Fitting a helical minibinder to McHr

A tyrosine, with its broad ring and polar tip, stands out on the helical surface of McHr, a protein from Candidatus Accumulibacter. A 93-residue minibinder was modelled against that surface and mutated by a script, each mutant being compared with the best design so far, the template. Every structure here was computed, and every gain, loss or tie is an estimate rather than a measurement.

Target sequence: MQQVDDEHCPGLNPTMDGEHRVQLGLINALCDAVEAHADNGEIGHILETLVDYSKAHFLSEELLMRIDSYYGFDEHVEDHAEILDTLAAIADTYQVDQTELIPQQARKLLAFLIRHIETRDAHYASAPRL

Starting binder: SEEEEERREERRKENEEFIEEKIKILDKLLDKILEENGDDLSEEAEEIIDKIEMYKDQLEYIKEERGPKEVGDALRLILQEVLRLIAAGYLRR

Predicted structure:
Amino acid sequence: MQQVDDEHCPGLNPTMDGEHRVQLGLINALCDAVEAHADNGEIGHILETLVDYSKAHFLSEELLMRIDSYYGFDEHVEDHAEILDTLAAIADTYQVDQTELIPQQARKLLAFLIRHIETRDAHYASAPRL
Amino acid sequence: SEEEEERREERRKENEEFIEEKIKILDKLLDKILEENGDDLSEEAEEIIDKIEMYKDQLEYIKEERGPKEVGDALRLILQEVLRLIAAGYLRR
């Protein structure tokens, strides 16, 4: 296994890179559990973990950007709100026991989150510090 | 100038309001996580919770004695531990 040199990520918070990996992993775990026909409790647990983790992660990111007076703060908050809305829609799908639809919803979320990380978070990492 | 001072105070108040809103969100999230773990906490989770309580005590002092940047930094330390707690709970199941 080739390791990424965490000390070689200038302009990004290495802790936040790890947090993104956990988010992405939880989305993949959700898809895998549904496709493997895991029991409903396991699927619900993964989903709840993903929601809680995402809320805490976005809260930390928004605090950092607000305190730094980052000019792209509003766009980040808008993306975060869209991601949380998508998670709420997945939670609704789970609540009405239509879990077979979740992998499609989760893959759309995954694509959006990856794009968010590669564009918005990269712009923050390259922005001048105030 | 008086105009510059007034704008600086308005920004400070806005940051304080933002921070207080985020503290409320953090408190609700933490209450949920602690309730879900109940009385069956691992040694790792207990150590993380102890750190969170220590940082929350420090936050109260910093809120009285420091500015929004220091308060924000203190909140991020708490959030890092909250994220560790959430991940630890997931791996335990």

The starting binder laid its first and third helices across the target's Y53, A56, L59 and L63. The target's acidic E48 and D52 lay toward one end of this strip, and its E62 and R66 toward the other.

The first mutant, E14I with L29F and R76A, gave a large predicted loss. Binder L29 had rested on the target's D52 and A56, and R76 on its L63 and L64. The binder now docked differently, with F29 over at target I67 and neither I14 nor A76 in lasting contact.

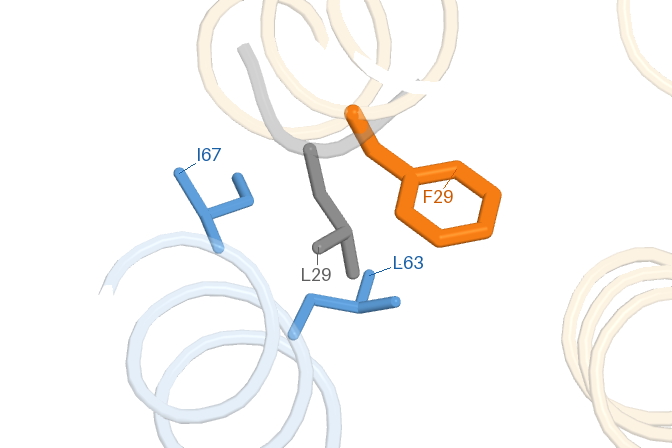
L29F near target L63 and I67, with the old binder overlaid on the new pose, the old side chain gray, the new one orange and target residues blue. Here and below, any dashes link polar atoms that lie close in one sampled model; the discussion ignores those that don't recur across predictions.

I25M, L29M and L79F together were predicted to impair binding. Both methionines reached target L59, but position 79 on the third helix lost target A56, and binder K22 lost its salt bridge to target E62. Larger side chains may have disturbed a close fit.

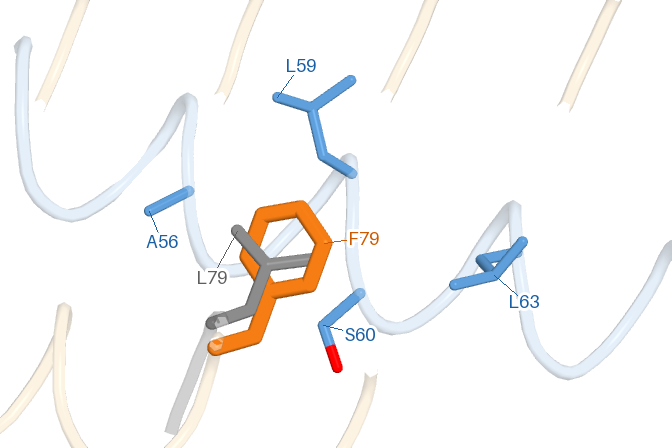
L79F with target A56, L59, S60 and L63.

Combining N15D, F18K and L29Y was predicted to be very harmful. Binder N15 had hydrogen-bonded to target R66, while F18 lay against E62, L63, R66 and F73. No reliable placement emerged for the mutant. A lysine beside R66 is a plausible liability, but it was never tried alone.

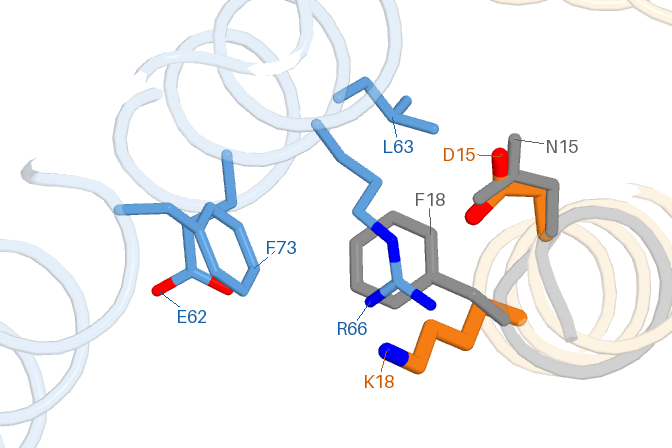
F18K and N15D overlaid on the earlier pose, with target E62, L63, R66 and F73.

K22V underperformed in silico. This first-helix lysine had laid its carbon chain on target L59 and L63 and paired its charge with E62. Valine only grazed L59, and a new salt bridge from binder E14 to target R66 did not compensate. The position seemed to need both reach and charge.

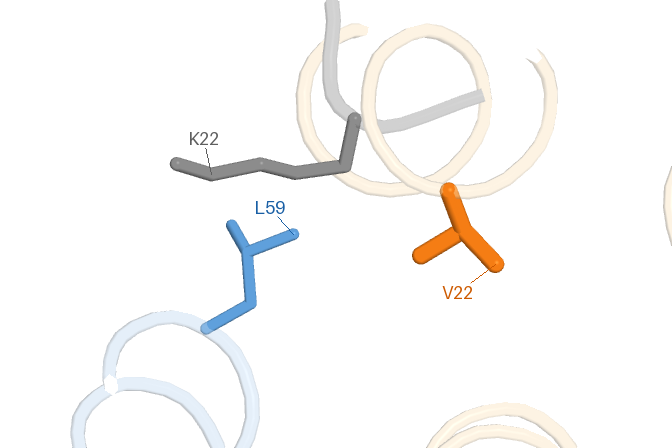
K22V beside target L59, with the old binder overlaid on the new pose.

L26A, L29S and Y90R were predicted to destabilize the complex severely. The shortened first-helix side chains no longer held the target. Near the end of the third helix, R90 formed salt bridges with target E48 and D52 but gave up the tyrosine's contact with the target's own L26. The new charge pairs apparently could not offset the lost packing.

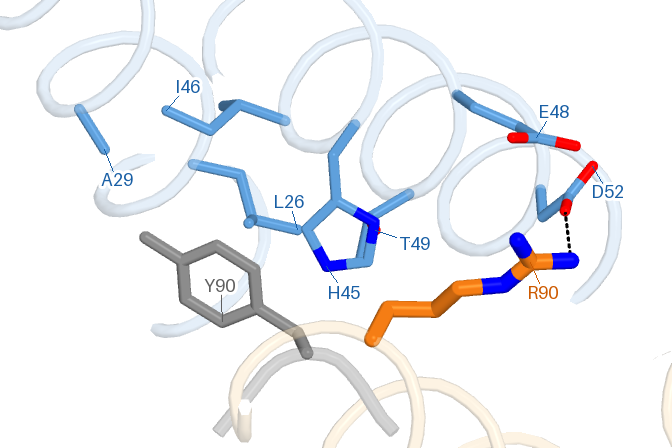
Y90R with target L26, H45, E48, T49 and D52.

A large predicted loss followed from K22L, K32A and V82E, and the complex could not be modelled with confidence. The mutations removed the lysines that had paired with target E62, E48 and D52, and put an acid where valine had skimmed target A56. Their separate costs remained unknown.

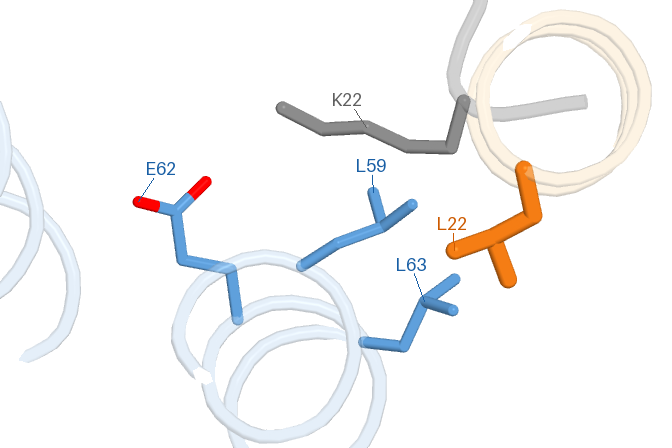
K22L overlaid on the earlier pose, with target L59, E62 and L63.

A87M was predicted to improve binding. The third-helix alanine had only brushed target Y53, whereas methionine packed against both Y53 and V22, and binder Y90 picked up target H45. A long, flexible, nonpolar side chain probably filled space that alanine had left empty. This mutant became the template.

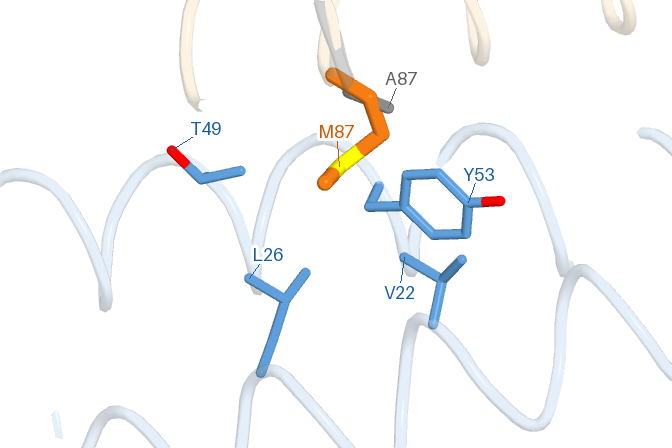
A87M with target V22, L26, T49 and Y53.

E14R made no appreciable predicted difference. The first-helix glutamate had hardly met target R66. Arginine brought a like charge close to it, and binder N15 lost its hydrogen bond there, yet this edge of the site seemed tolerant. The template kept E14.

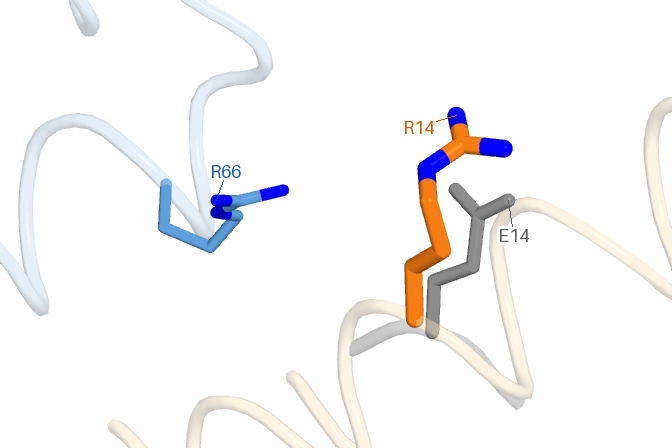
E14R beside target R66.

On its own, L79F was predicted to impair binding sharply. Leucine had sat against target A56, L59 and S60. The ring traded A56 for L63, while binder R76 lost both L63 and a hydrogen bond to the backbone of target S60. The bulkier residue may have crowded its neighbor.

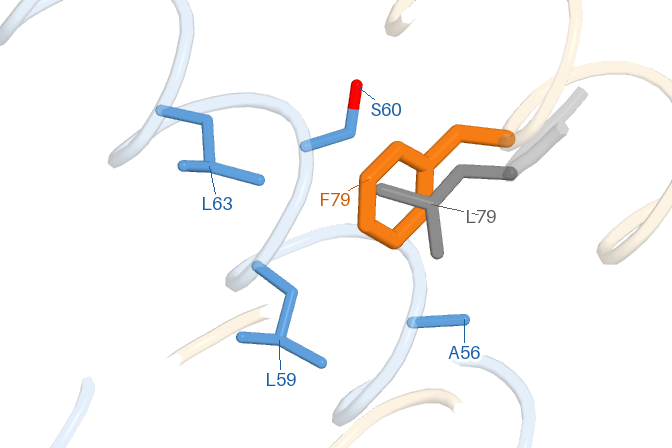
L79F with target A56, L59, S60 and L63.

L26Q, S42T and L79F made a mutant that also underperformed in silico, though by less. Binder Q26 lost leucine's faint touch on target L59, and loop position 42 stayed clear of the target. F79 kept A56 this time, but R76 lost the same contacts, so losing A56 could not be the whole trouble with phenylalanine.

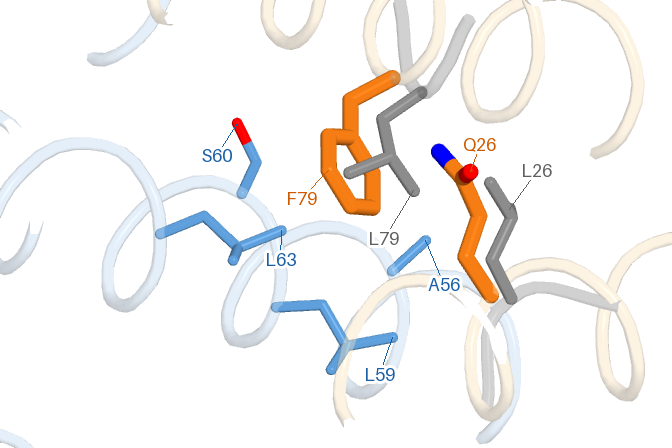
L79F and L26Q with target A56, L59, S60 and L63.

Y90R alone was predicted to be harmful. In the template, the tyrosine covered target L26, H45, I46 and T49. Arginine kept only H45 and T49 and formed no salt bridges here. As target L26 was lost in both arginine mutants, this patch probably suited a broad ring better than a charge.

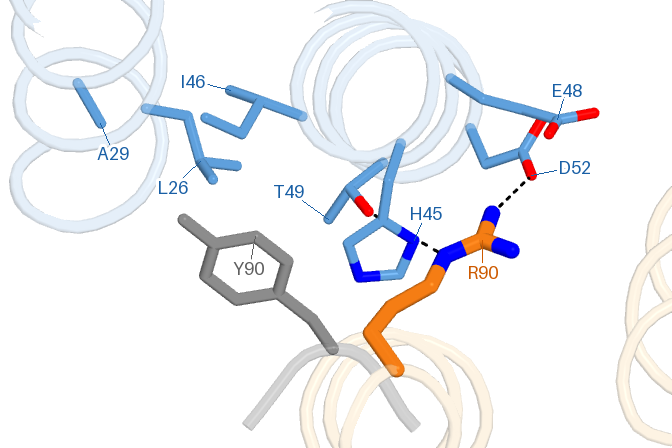
Y90R with target L26, H45, I46, E48, T49 and D52.

I19V, L83G and M87K brought a steep predicted loss. Position 19 stayed at the fringe of target L63, but G83 gave up leucine's packing against target E19, Y53, A56 and H57, and K87 held V22 without Y53. The binder shifted, and its K22 parted from target E62. Stripping the cover from Y53 was a likely cause, and glycine also tends to weaken helices.

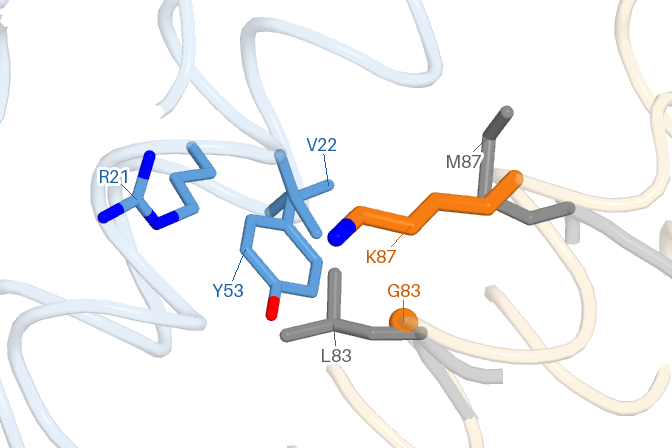
L83G and M87K near target R21, V22 and Y53, with the old binder overlaid on the new pose.

M87S was predicted to destabilize the complex greatly. With a small polar residue replacing the methionine that lay on target V22 and Y53, no dependable pose was found. This supported the idea that the spot preferred nonpolar bulk.

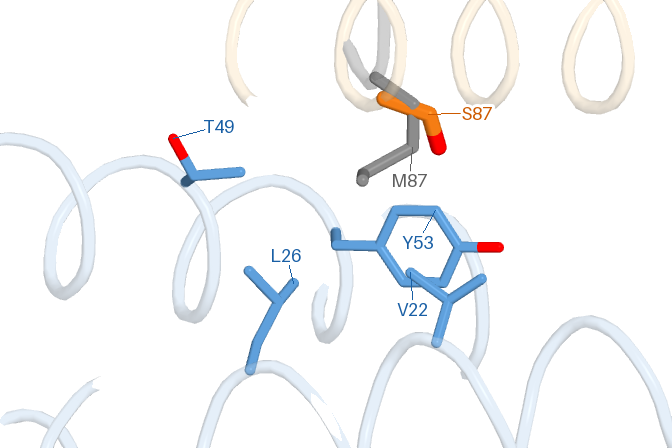
M87S with target V22, L26, T49 and Y53.

K32S was predicted to be harmless, though it offered no gain and was not kept. The first-helix lysine had formed salt bridges with target E48 and D52, and serine made no lasting contact. Such pairs can be worth little when water competes for the charges.

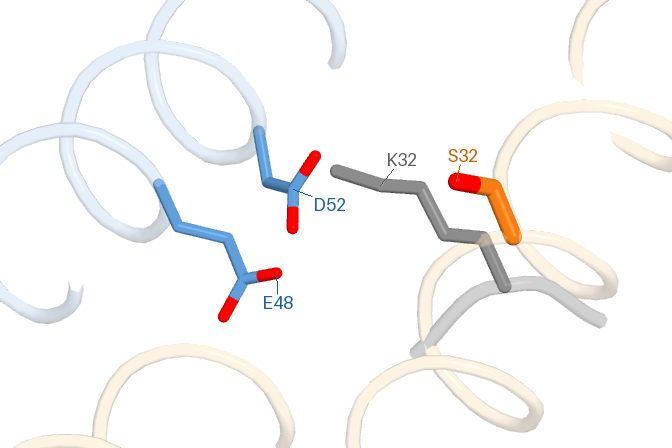
K32S with target E48 and D52.

One helical turn along, E36L left predicted binding about level. Glutamate had sat close to the like charges of target E48 and D52, and leucine packed against E48 instead. The apparent repulsion seemed to cost little, and E36 stayed.

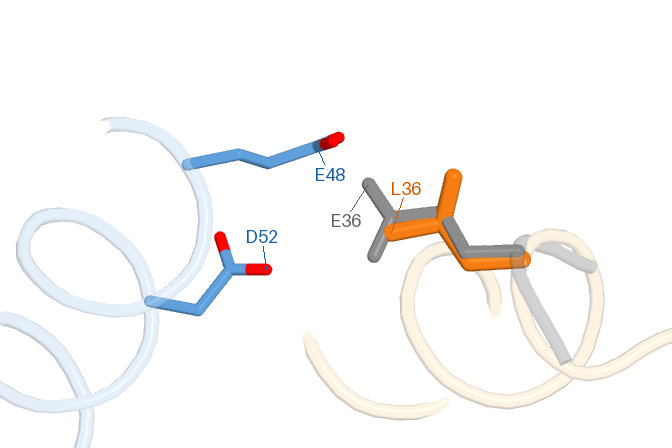
E36L with target E48 and D52.

The mutant carrying N15D, E21K and L26F outperformed the template in silico and replaced it. On the first helix, D15 turned a hydrogen bond with target R66 into a salt bridge, F26 packed on the target L59 that leucine had only grazed, and position 21 stayed out of contact. Binder I33 gained target D52, while F18 left E62. Either the charge pair or the added packing could have helped, but none of the mutations was isolated.

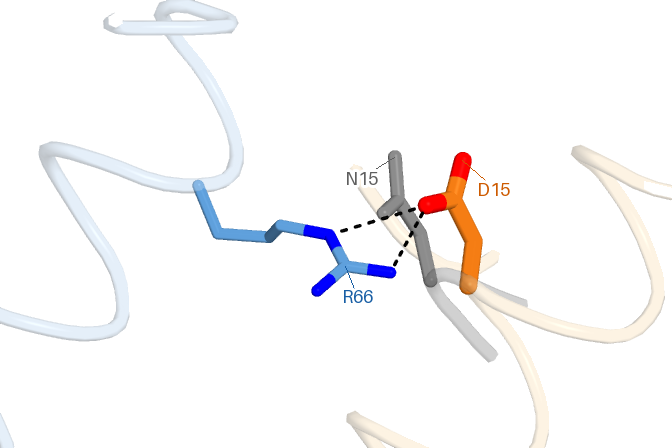
N15D beside target R66.

L79M was predicted to be very harmful. Of leucine's partners, target A56, L59 and S60, methionine kept only L59. Binder R76 also lost target L63 and its hydrogen bonds to S60. Like phenylalanine, methionine seemed a poor match for a space that fitted leucine's compact, branched shape.

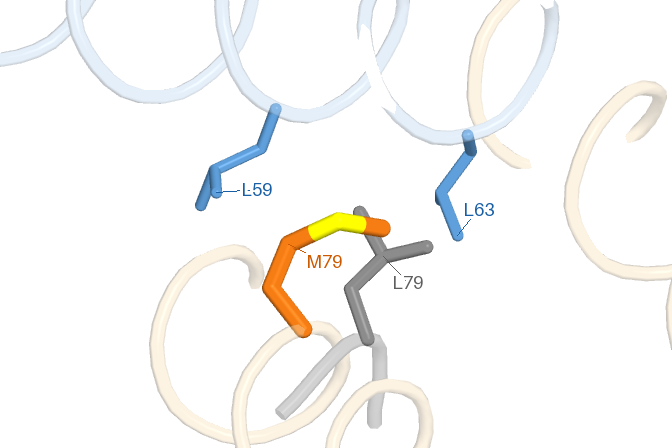
L79M near target L59 and L63, with the old binder overlaid on the new pose.

The best design overall carried N15D, E21K, L26F and A87M. It was predicted to bind better than the starting binder, and its interface was modelled with confidence.

Final binder: SEEEEERREERRKEDEEFIEKKIKIFDKLLDKILEENGDDLSEEAEEIIDKIEMYKDQLEYIKEERGPKEVGDALRLILQEVLRLIMAGYLRR

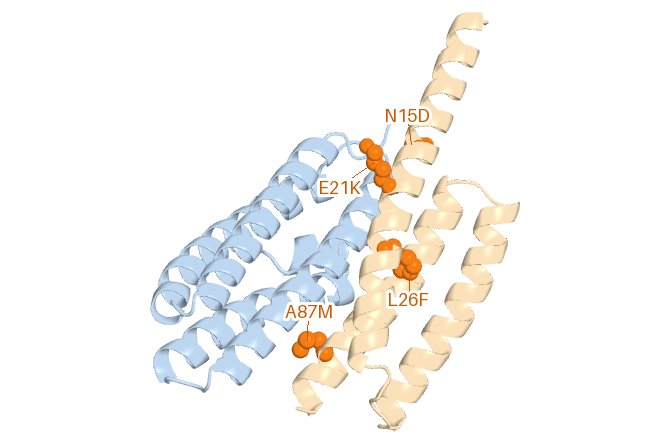
The final complex, with the target pale blue, the binder pale orange and side chains that differ from the start as orange spheres.

For this target, the predictions favored well-fitted nonpolar side chains along the binder's third helix: leucine at 79 against target A56, L59 and S60, methionine at 87 against V22 and Y53, and tyrosine at 90 over L26 and I46. Binder L83 and I86 completed the cover on Y53, and R76 held target S60, although these were never changed singly.

On the first helix, the predictions favored a long, positive residue at 22, spanning target L59 and L63 to reach E62. An acid at 15 facing target R66 and a ring at 26 on L59 were favored as part of a group, and every mutant that replaced F18 or L29 fared worse, always with other mutations present. Charges at binder positions 14, 32 and 36 mattered little. The changes to avoid, by these predictions, were phenylalanine or methionine at 79, a small or polar residue at 87, arginine at 90 and valine at 22.